Interviewer: The target is peroxiredoxin: MAAGKARIGHLAPGFTAKAVMPDGQFKDISMSDYRGKYVVFFFYPLDFTFVCPTEIIAFSDAAEEFRKIGCEVIGASVDSHFCHLAWTNTPRKHGGLGAMKIPLVADTMRSISTDYGVFEGGMRASPTGGLFIIDDKGVLRQITINDLPVGRCVDEILRLVQAFQFTDKHGEVCPAGWKPGSDTIKPDVQKSKDFFSKQQ

The starting minibinder is: GHRARRLRREVDRVLRAEDIDLLRFMRLMVMYIEAMLRDGESLEKVRRIVKRNARIVRKQKPAELVDFSERVLLMIADYVYKEVNQ

The two are predicted to dock like this:
């Protein structure tokens, strides 16, 4: 696998690509179109796998929850935008994806997945999915990669977005397992002592 | 052109396999449909090619999966044709 260009703390790799939008229209979208909003950008291996695409559906069902906190969700695979459209226009009961509330990007040249470090090229390619949290300045903040048998948890991704947004706004550290409303750690000696004294 | 001829050879290779890979067949056919229509092939000819190739796959794969795949490929041909000729 060639090393990607996606590095935490740096601008996420840019792209412009065809996507199927929730209204069924084709549109060129660019990562730079999303400045001012957080983005959850995730890859899935293939359209038309003949098994239920529960992860994609779960992220689509949660799209409004993400949008309410200023975050857009975008899916991508190596299949063309024509394939995405056919999949979304095929009912789930017939092996399709059904209507989506998120855009589906077509990485037909595999350049996006290569830049993000999730495409396994070569003689025995094995597609891997990755999920990337990109902040409102286009900076990559978090990467999640699971082996194929295990899907990603929507609630954990929502938690992570909220934690990064909180630290962006307040300059405080979110401890392990932080949820909105929990105590945080202030980034100097005296203020950190306040946090640890409360944990008693 | 060159792209459509290369894709035809790749599709033919999949169709000659002892065990046809249905997902690889579908992905190659999507690219092949697009290449043919951008080269100016008629929608009618492209649809015939889809049906002919699906018939070959049907000799090895469950009919319901192949019929589904054929239907999707024909939908995709229509979408591509509309975009290329709008």
């Amino acid at each position: 696998m060639a090393a990607g260009k996606a590095r935490i703390g740096h601008l996420a790799p840019g792209f412009t690509a065809k996507a199927v939008m929730p209204d069924g229209q084709f549109k060129d979208i660019s990562m730079s179109d999303y400045r001012g909003k957080y983005v959850v950008f995730f890859f899935y291996p293939l359209d038309f796998t003949f098994v239920c695409p529960t992860e994609i559906i779960a992220f689509s069902d949660a799209a409004e929850e993400f949008r309410k906190i200023g975050c857009e969700v975008i899916g991508a695979s190596v299949d063309s935008h024509f394939c995405h459209l056919a999949w979304t226009n095929t009912p789930r009961k017939h092996g399709g994806l059904g209507a989506m509330k998120i855009p589906l990007v077509a990485d037909t040249m595999r350049s996006i997945s290569t830049d993000y470090g999730v495409f396994e090229g070569g003689m025995r390619a094995s597609p891997t999915g990755g999920l990337f949290i990109i902040d409102d300045k286009g900076v990559l903040r978090q990467i999640t990669i699971n082996d194929l048998p295990v899907g990603r948890c929507v609630d954990e991704i929502l938690r992570l977005v909220q934690a990064f947004q909180f630290t962006d706004k307040h300059g405080e550290v979110c401890p392990a397992g932080w949820k909105p409303g929990s105590d945080t750690i202030k980034p100097d000696v005296q203020k950190s002592k306040d946090f640890f004294s409360k944990q008693q | 052109g060159h792209r459509a001829r290369r894709l035809r050879r790749e599709v033919d290779r999949v169709l000659r396999a002892e065990d046809i890979d249905l997902l690889r067949f579908m992905r190659l056919m999507v690219m092949y449909i697009e290449a043919m229509l951008r080269d100016g092939e008629s929608l009618e000819k492209v649809r015939r090619i889809v049906k002919r190739n699906a018939r070959i796959v049907r000799k090895q794969k469950p009919a319901e999966l192949v019929d589904f795949s054929e239907r999707v490929l024909l939908m995709i041909a229509d979408y591509v044709y509309k975009e290329v000729n709008q």

Designer: Every effect on binding described here comes from scoring a computed structure, and neither structures nor outcomes are measured.

Interviewer: The first trial is M26->V/E34->L/E83->L. Binder M26 rests against target F48, and both glutamates against target F82. What happens?

Designer: Predicted affinity is far lower, and the binder has no reliable placement. Shortening the methionine or removing the acids could be responsible.

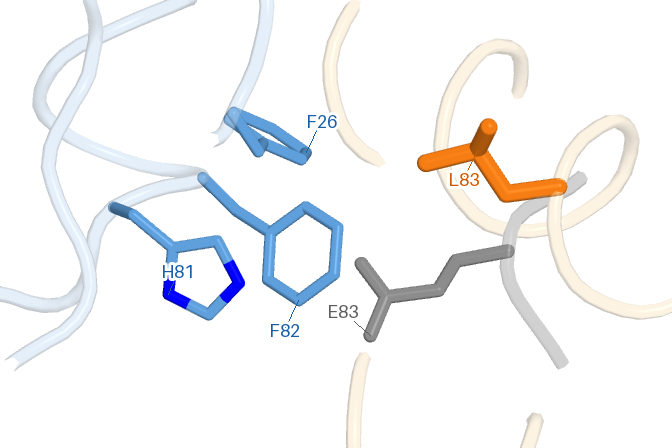
Binder E83->L is shown by target F26, H81 and F82, with the old side chain gray, the new one orange and target residues blue. Only one of the repeated predictions is pictured each time, with dashes for its possible hydrogen bonds; the text goes by what most predictions agree on, which may be fewer bonds.

Interviewer: What about R27->I/I76->M/V80->W? Binder R27 touches target L46, near the like-charged target R110. Binder I76 meets target F82, C83 and A86, and binder V80 shares F82.

Designer: It is far inferior by the score, with no dependable pose. Any relief of charge repulsion may be outweighed by crowding around target F82.

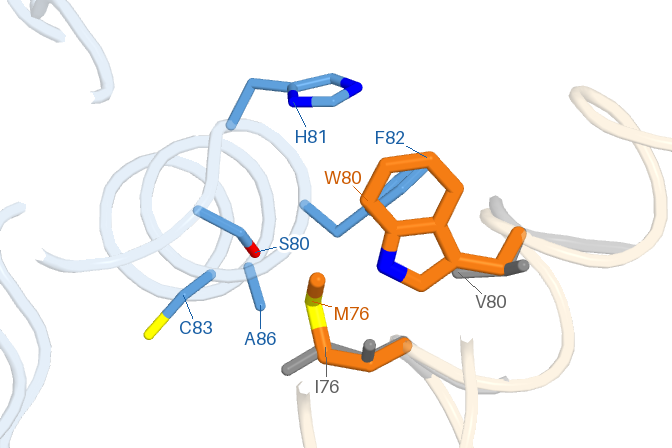
Binder I76->M/V80->W is overlaid on the parent's pose beside target F82, C83 and A86.

Interviewer: R27->N/Y79->N/E83->V changes the contacts with target L46 and F82. Binder Y79 also touches target L85 and A86 and hydrogen-bonds to target N89.

Designer: The predicted effect is strongly negative, and the docking is uncertain. The shorter side chains may fail to reach their partners.

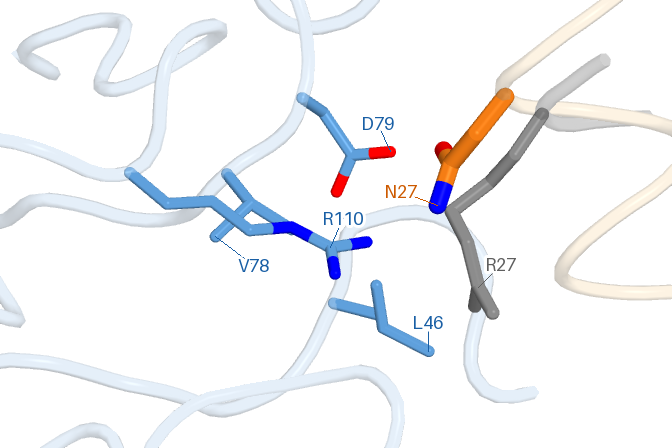
Binder R27->N appears with target L46, D79 and R110.

Interviewer: And I76->Y/Y79->M, where both original residues lie against target F82 and A86?

Designer: It is much less likely to bind, by the model. No clear pose emerges, so a poor fit for the relocated ring is only a guess.

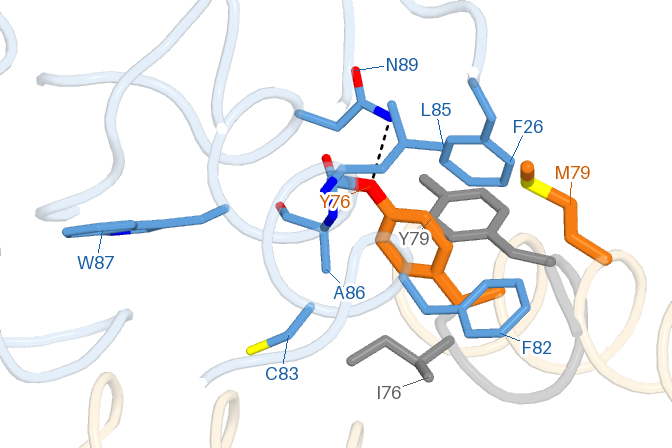
Binder I76->Y/Y79->M is drawn with target F82, A86 and N89.

Interviewer: L23->I/I76->Y/Y79->F changes that pair along with binder L23, which touches target F50.

Designer: Predicted affinity is lower, and the binder sits differently. Its I23 meets target F48, T49, H94 and G95, its Y76 meets target S80 and F82, and its F79 keeps only F82. The bulkier residue at 76 may encourage this rearrangement.

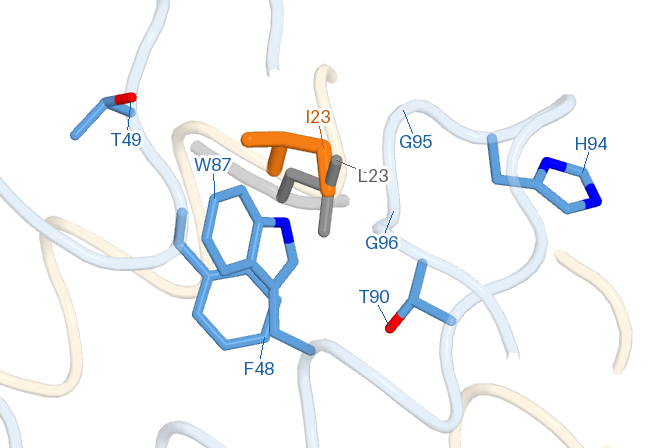
Binder L23->I is shown by target F48, T49, H94 and G95, with the old binder overlaid on the new pose.

Interviewer: How does L65->W/I76->Y/Y79->R fare? It alters the same pair plus binder L65, another neighbor of target F50.

Designer: It is inferior by the score, without a trustworthy pose. Every variant with tyrosine at binder position 76 has lost ground, suggesting a poor fit, though none isolates it.

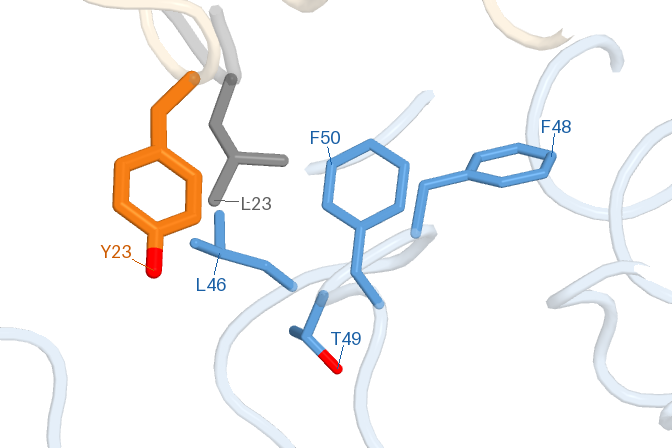
Binder L23->Y is overlaid on the parent's pose beside target F48 and F50.

Interviewer: Consider L23->Y/V72->F/V80->W. The original residues touch target F50, F48 and F82, respectively.

Designer: The predicted effect is strongly negative, with no settled placement. Three added aromatic side chains may be too bulky, even facing phenylalanines.

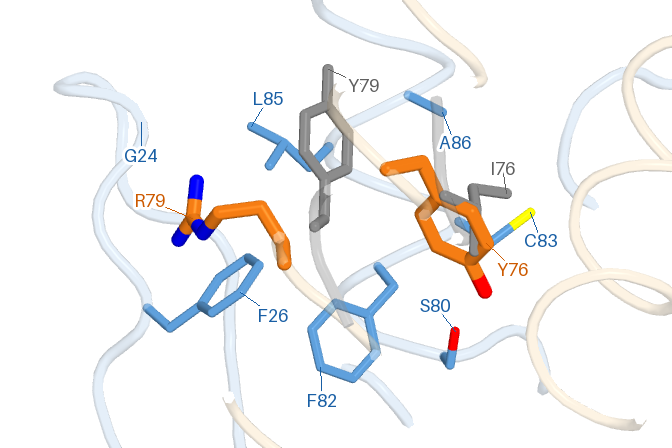
Binder I76->Y/Y79->R appears with target F26, F82, L85 and A86.

Interviewer: In R27->M/V30->L/F68->Y, binder R27 contacts target L46, binder V30 grazes target S80, and binder F68 lies against target F48, F50, T90 and G95.

Designer: It is less likely to bind, by the model, and the pose is too uncertain to explain why. The starting design remains the parent sequence.

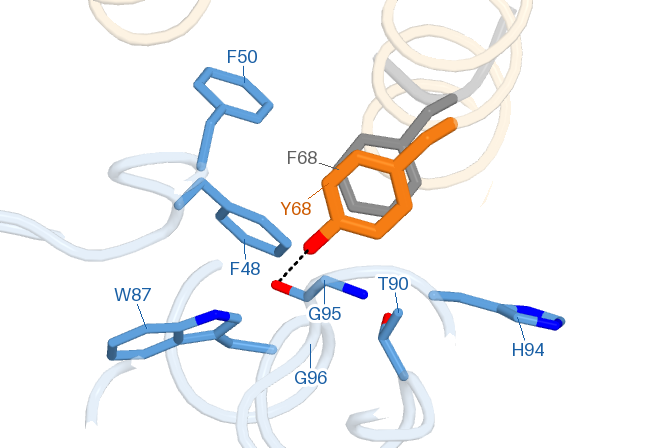
Binder F68->Y is drawn among target F48, F50, T90 and G95.

Interviewer: What about F68->E/V72->Y, replacing two residues that touch target F48?

Designer: Predicted affinity is far higher, and this becomes the parent sequence. Binder E68 hydrogen-bonds to target H94, while binder Y72 rests on target N89 and hydrogen-bonds to its backbone. The pose shifts, bringing binder L23 onto target F48 and G95, and binder R27 onto F48. Binder L22 and L65 leave target F50, and binder M75 leaves target A86. Both the polar contacts and the repositioning may contribute.

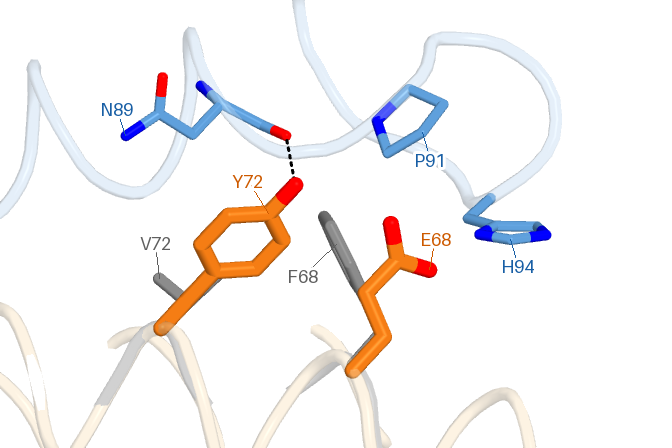
Binder F68->E/V72->Y is shown by target N89, P91 and H94, with the old binder overlaid on the new pose.

Interviewer: Next is Y79->F/E83->A. Binder Y79 now contacts target F26, F82 and L85, while binder E83 touches F82 and hydrogen-bonds to target H81.

Designer: It is far inferior by the score and cannot be placed reliably. Alanine cannot keep that hydrogen bond, though losing the tyrosine hydroxyl may matter too.

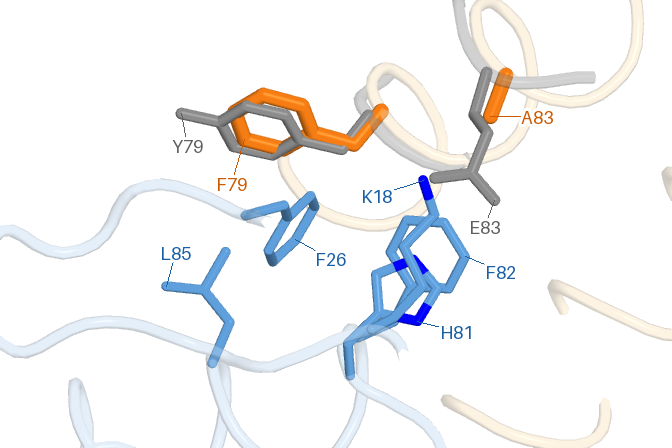
Binder Y79->F/E83->A appears with target F26, H81, F82 and L85.

Interviewer: E68->Q/Y79->E/E83->Q changes those two again, plus the binder's hydrogen-bond partner for target H94.

Designer: Predicted affinity is much lower, with no convincing pose. An acid at binder position 79 probably suits the hydrophobic patch opposite it poorly.

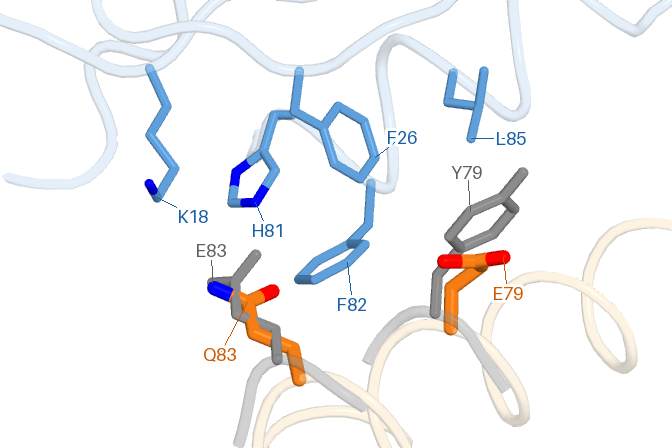
Binder Y79->E/E83->Q is drawn with target F26, H81, F82 and L85.

Interviewer: And E68->N/I76->V? Binder E68 bonds to target H94, and binder I76 sits against target F82, L85 and A86.

Designer: The predicted effect is strongly negative. Binder N68 only brushes target H94, and binder V76 hardly reaches target F82 and A86. Shortening both side chains seems to loosen the fit.

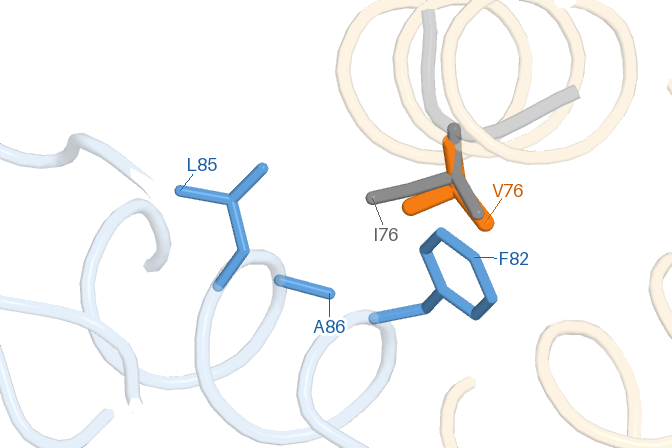
Binder I76->V is shown facing target F82, L85 and A86.

Interviewer: Take L23->Y/R27->K/E83->Y. Binder L23 touches target F48 and G95, and binder E83 bonds to target H81. Binder R27 lies along target L46 and F48 and forms a salt bridge with target D79.

Designer: It is far less likely to bind, by the model, and its placement is unresolved. Lysine keeps the charge but may lack arginine's reach, and the tyrosines may crowd their neighbors.

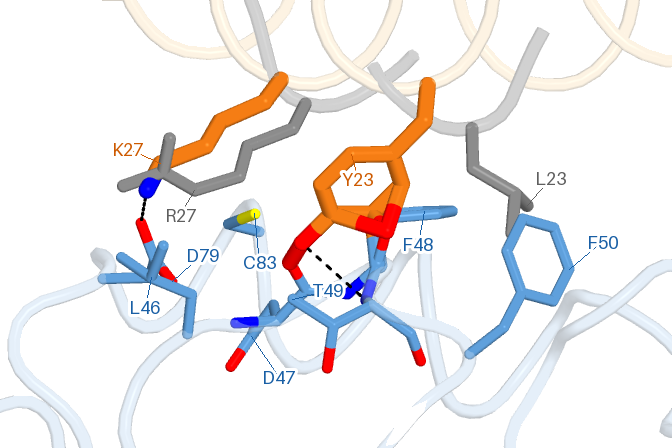
Binder L23->Y/R27->K appears with target L46, F48 and D79.

Interviewer: What of P62->E/E68->N/Y72->I? Binder P62 is in a loop with no consistent target contact, while the other two hydrogen-bond to target H94 and N89.

Designer: It is far superior by the score and becomes the parent sequence. Binder I72 nestles against target A86, N89 and T90, and binder M75 gains target L85 and N89. Binder E62 still has no steady partner, and binder N68 just skims target P91 and H94. Better packing plausibly outweighs the lost hydrogen bonds. Since E68->N is accommodated here, I76->V looks the likelier cause of that earlier pair's decline.

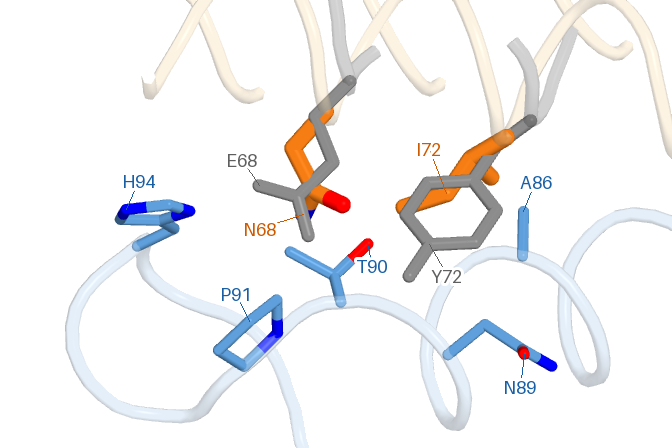
Binder E68->N/Y72->I is drawn with target A86, N89, T90 and H94.

Interviewer: In L23->F/E34->N/I76->R, binder L23 starts against target F48, F50 and G95. Binder E34 hydrogen-bonds to target S80 and, like binder I76, touches target F82.

Designer: Predicted affinity is far lower, with no credible pose. Burying a charge at binder position 76 is a plausible cost, as is disturbing the hydrogen bond.

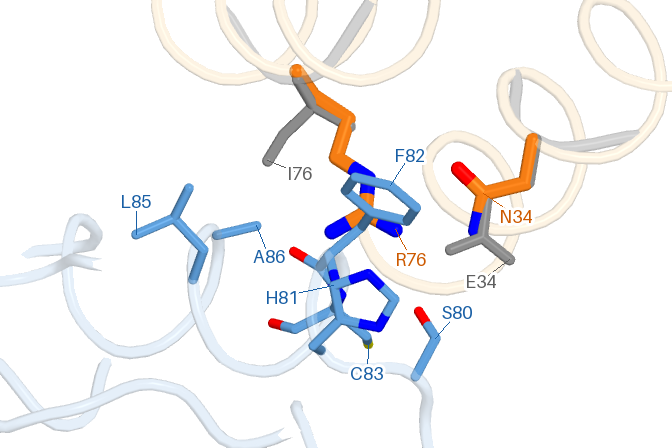
Binder E34->N/I76->R is overlaid on the parent's pose near target S80, F82 and A86.

Interviewer: How about R38->D/E83->S? Binder R38 grazes target F82, while binder E83 contacts it and bonds to target H81.

Designer: The predicted effect is about neutral, so the parent sequence stays. Binder D38 has no stable contact, and binder S83 keeps target F82 without the H81 bond, suggesting that bond is dispensable here.

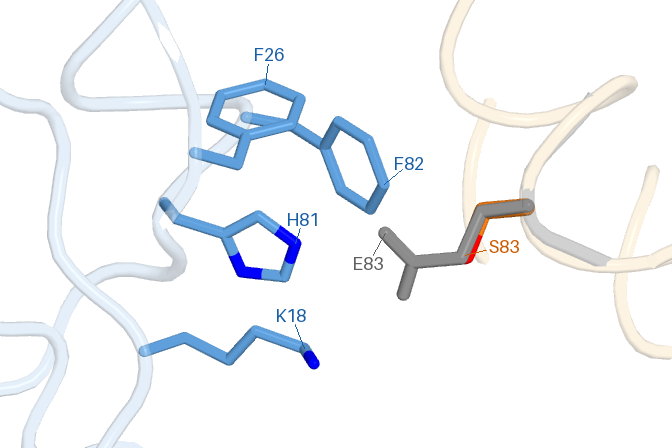
Binder E83->S is shown beside target H81 and F82.

Interviewer: L23->G/Y79->R/E83->D alters the leucine by target F48, the tyrosine on target F26, F82 and L85, and that same glutamate.

Designer: Predicted affinity is essentially unchanged, and the parent sequence is kept. Binder G23 scarcely meets target F48, binder D83 touches target F82, and binder R79 retains the tyrosine's partners. Arginine's long chain and flat end may stand in for the ring.

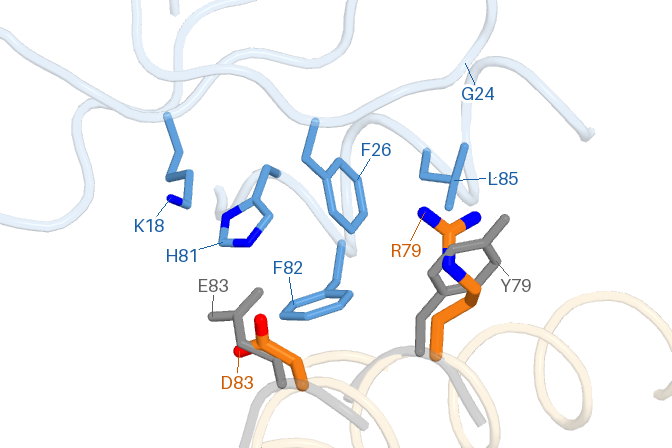
Binder Y79->R/E83->D appears with target F26, F82 and L85.

Interviewer: And E64->I/I76->E? Binder E64 forms a salt bridge with target K93, and binder I76 contacts target F82, L85 and A86.

Designer: It is far inferior by the score and adopts another pose. Binder I64 has no lasting contact, while binder E76 hydrogen-bonds to target S80. That bond probably cannot repay the lost salt bridge and hydrophobic packing.

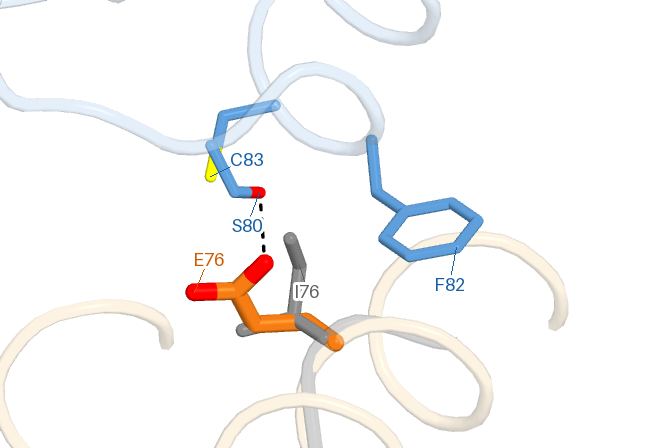
Binder I76->E is shown by target S80, F82 and C83, with the old binder overlaid on the new pose.

Interviewer: Which design ranks best overall?

Designer: The one carrying P62->E/F68->N/V72->I relative to the start, with far higher predicted affinity and a confidently modelled interface: GHRARRLRREVDRVLRAEDIDLLRFMRLMVMYIEAMLRDGESLEKVRRIVKRNARIVRKQKEAELVDNSERILLMIADYVYKEVNQ

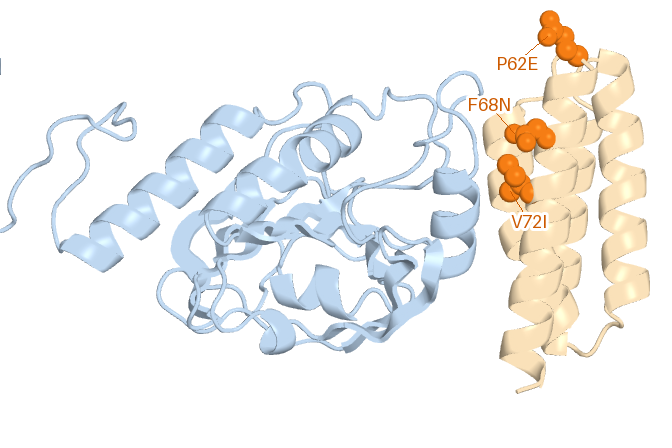
The whole final complex shows the target pale blue, the binder pale orange and side chains differing from the start as orange spheres.

Interviewer: What does this target want from a binder?

Designer: The predictions favor hydrophobic packing from the binder's second and fourth helices. Binder V30, I76, Y79 and V80 surround target F82, binder I72 and M75 cover the target surface around L85, A86 and N89, and binder L23 and M26 meet target F48. Isoleucine looks well suited to binder positions 72 and 76, while 79 seems to need a large side chain such as tyrosine or arginine.

Around that core, the favored design pairs binder R27 with target D79, binder E64 with target K93, and binder E34 with target S80. Binder position 68 needs little contact, and 23 and 83 can tolerate smaller residues in some combinations. The predictions disfavor charging, shrinking or enlarging binder I76, replacing binder R27, and putting aromatics at binder positions 23 or 80, although each warning rests on replacements made together with others.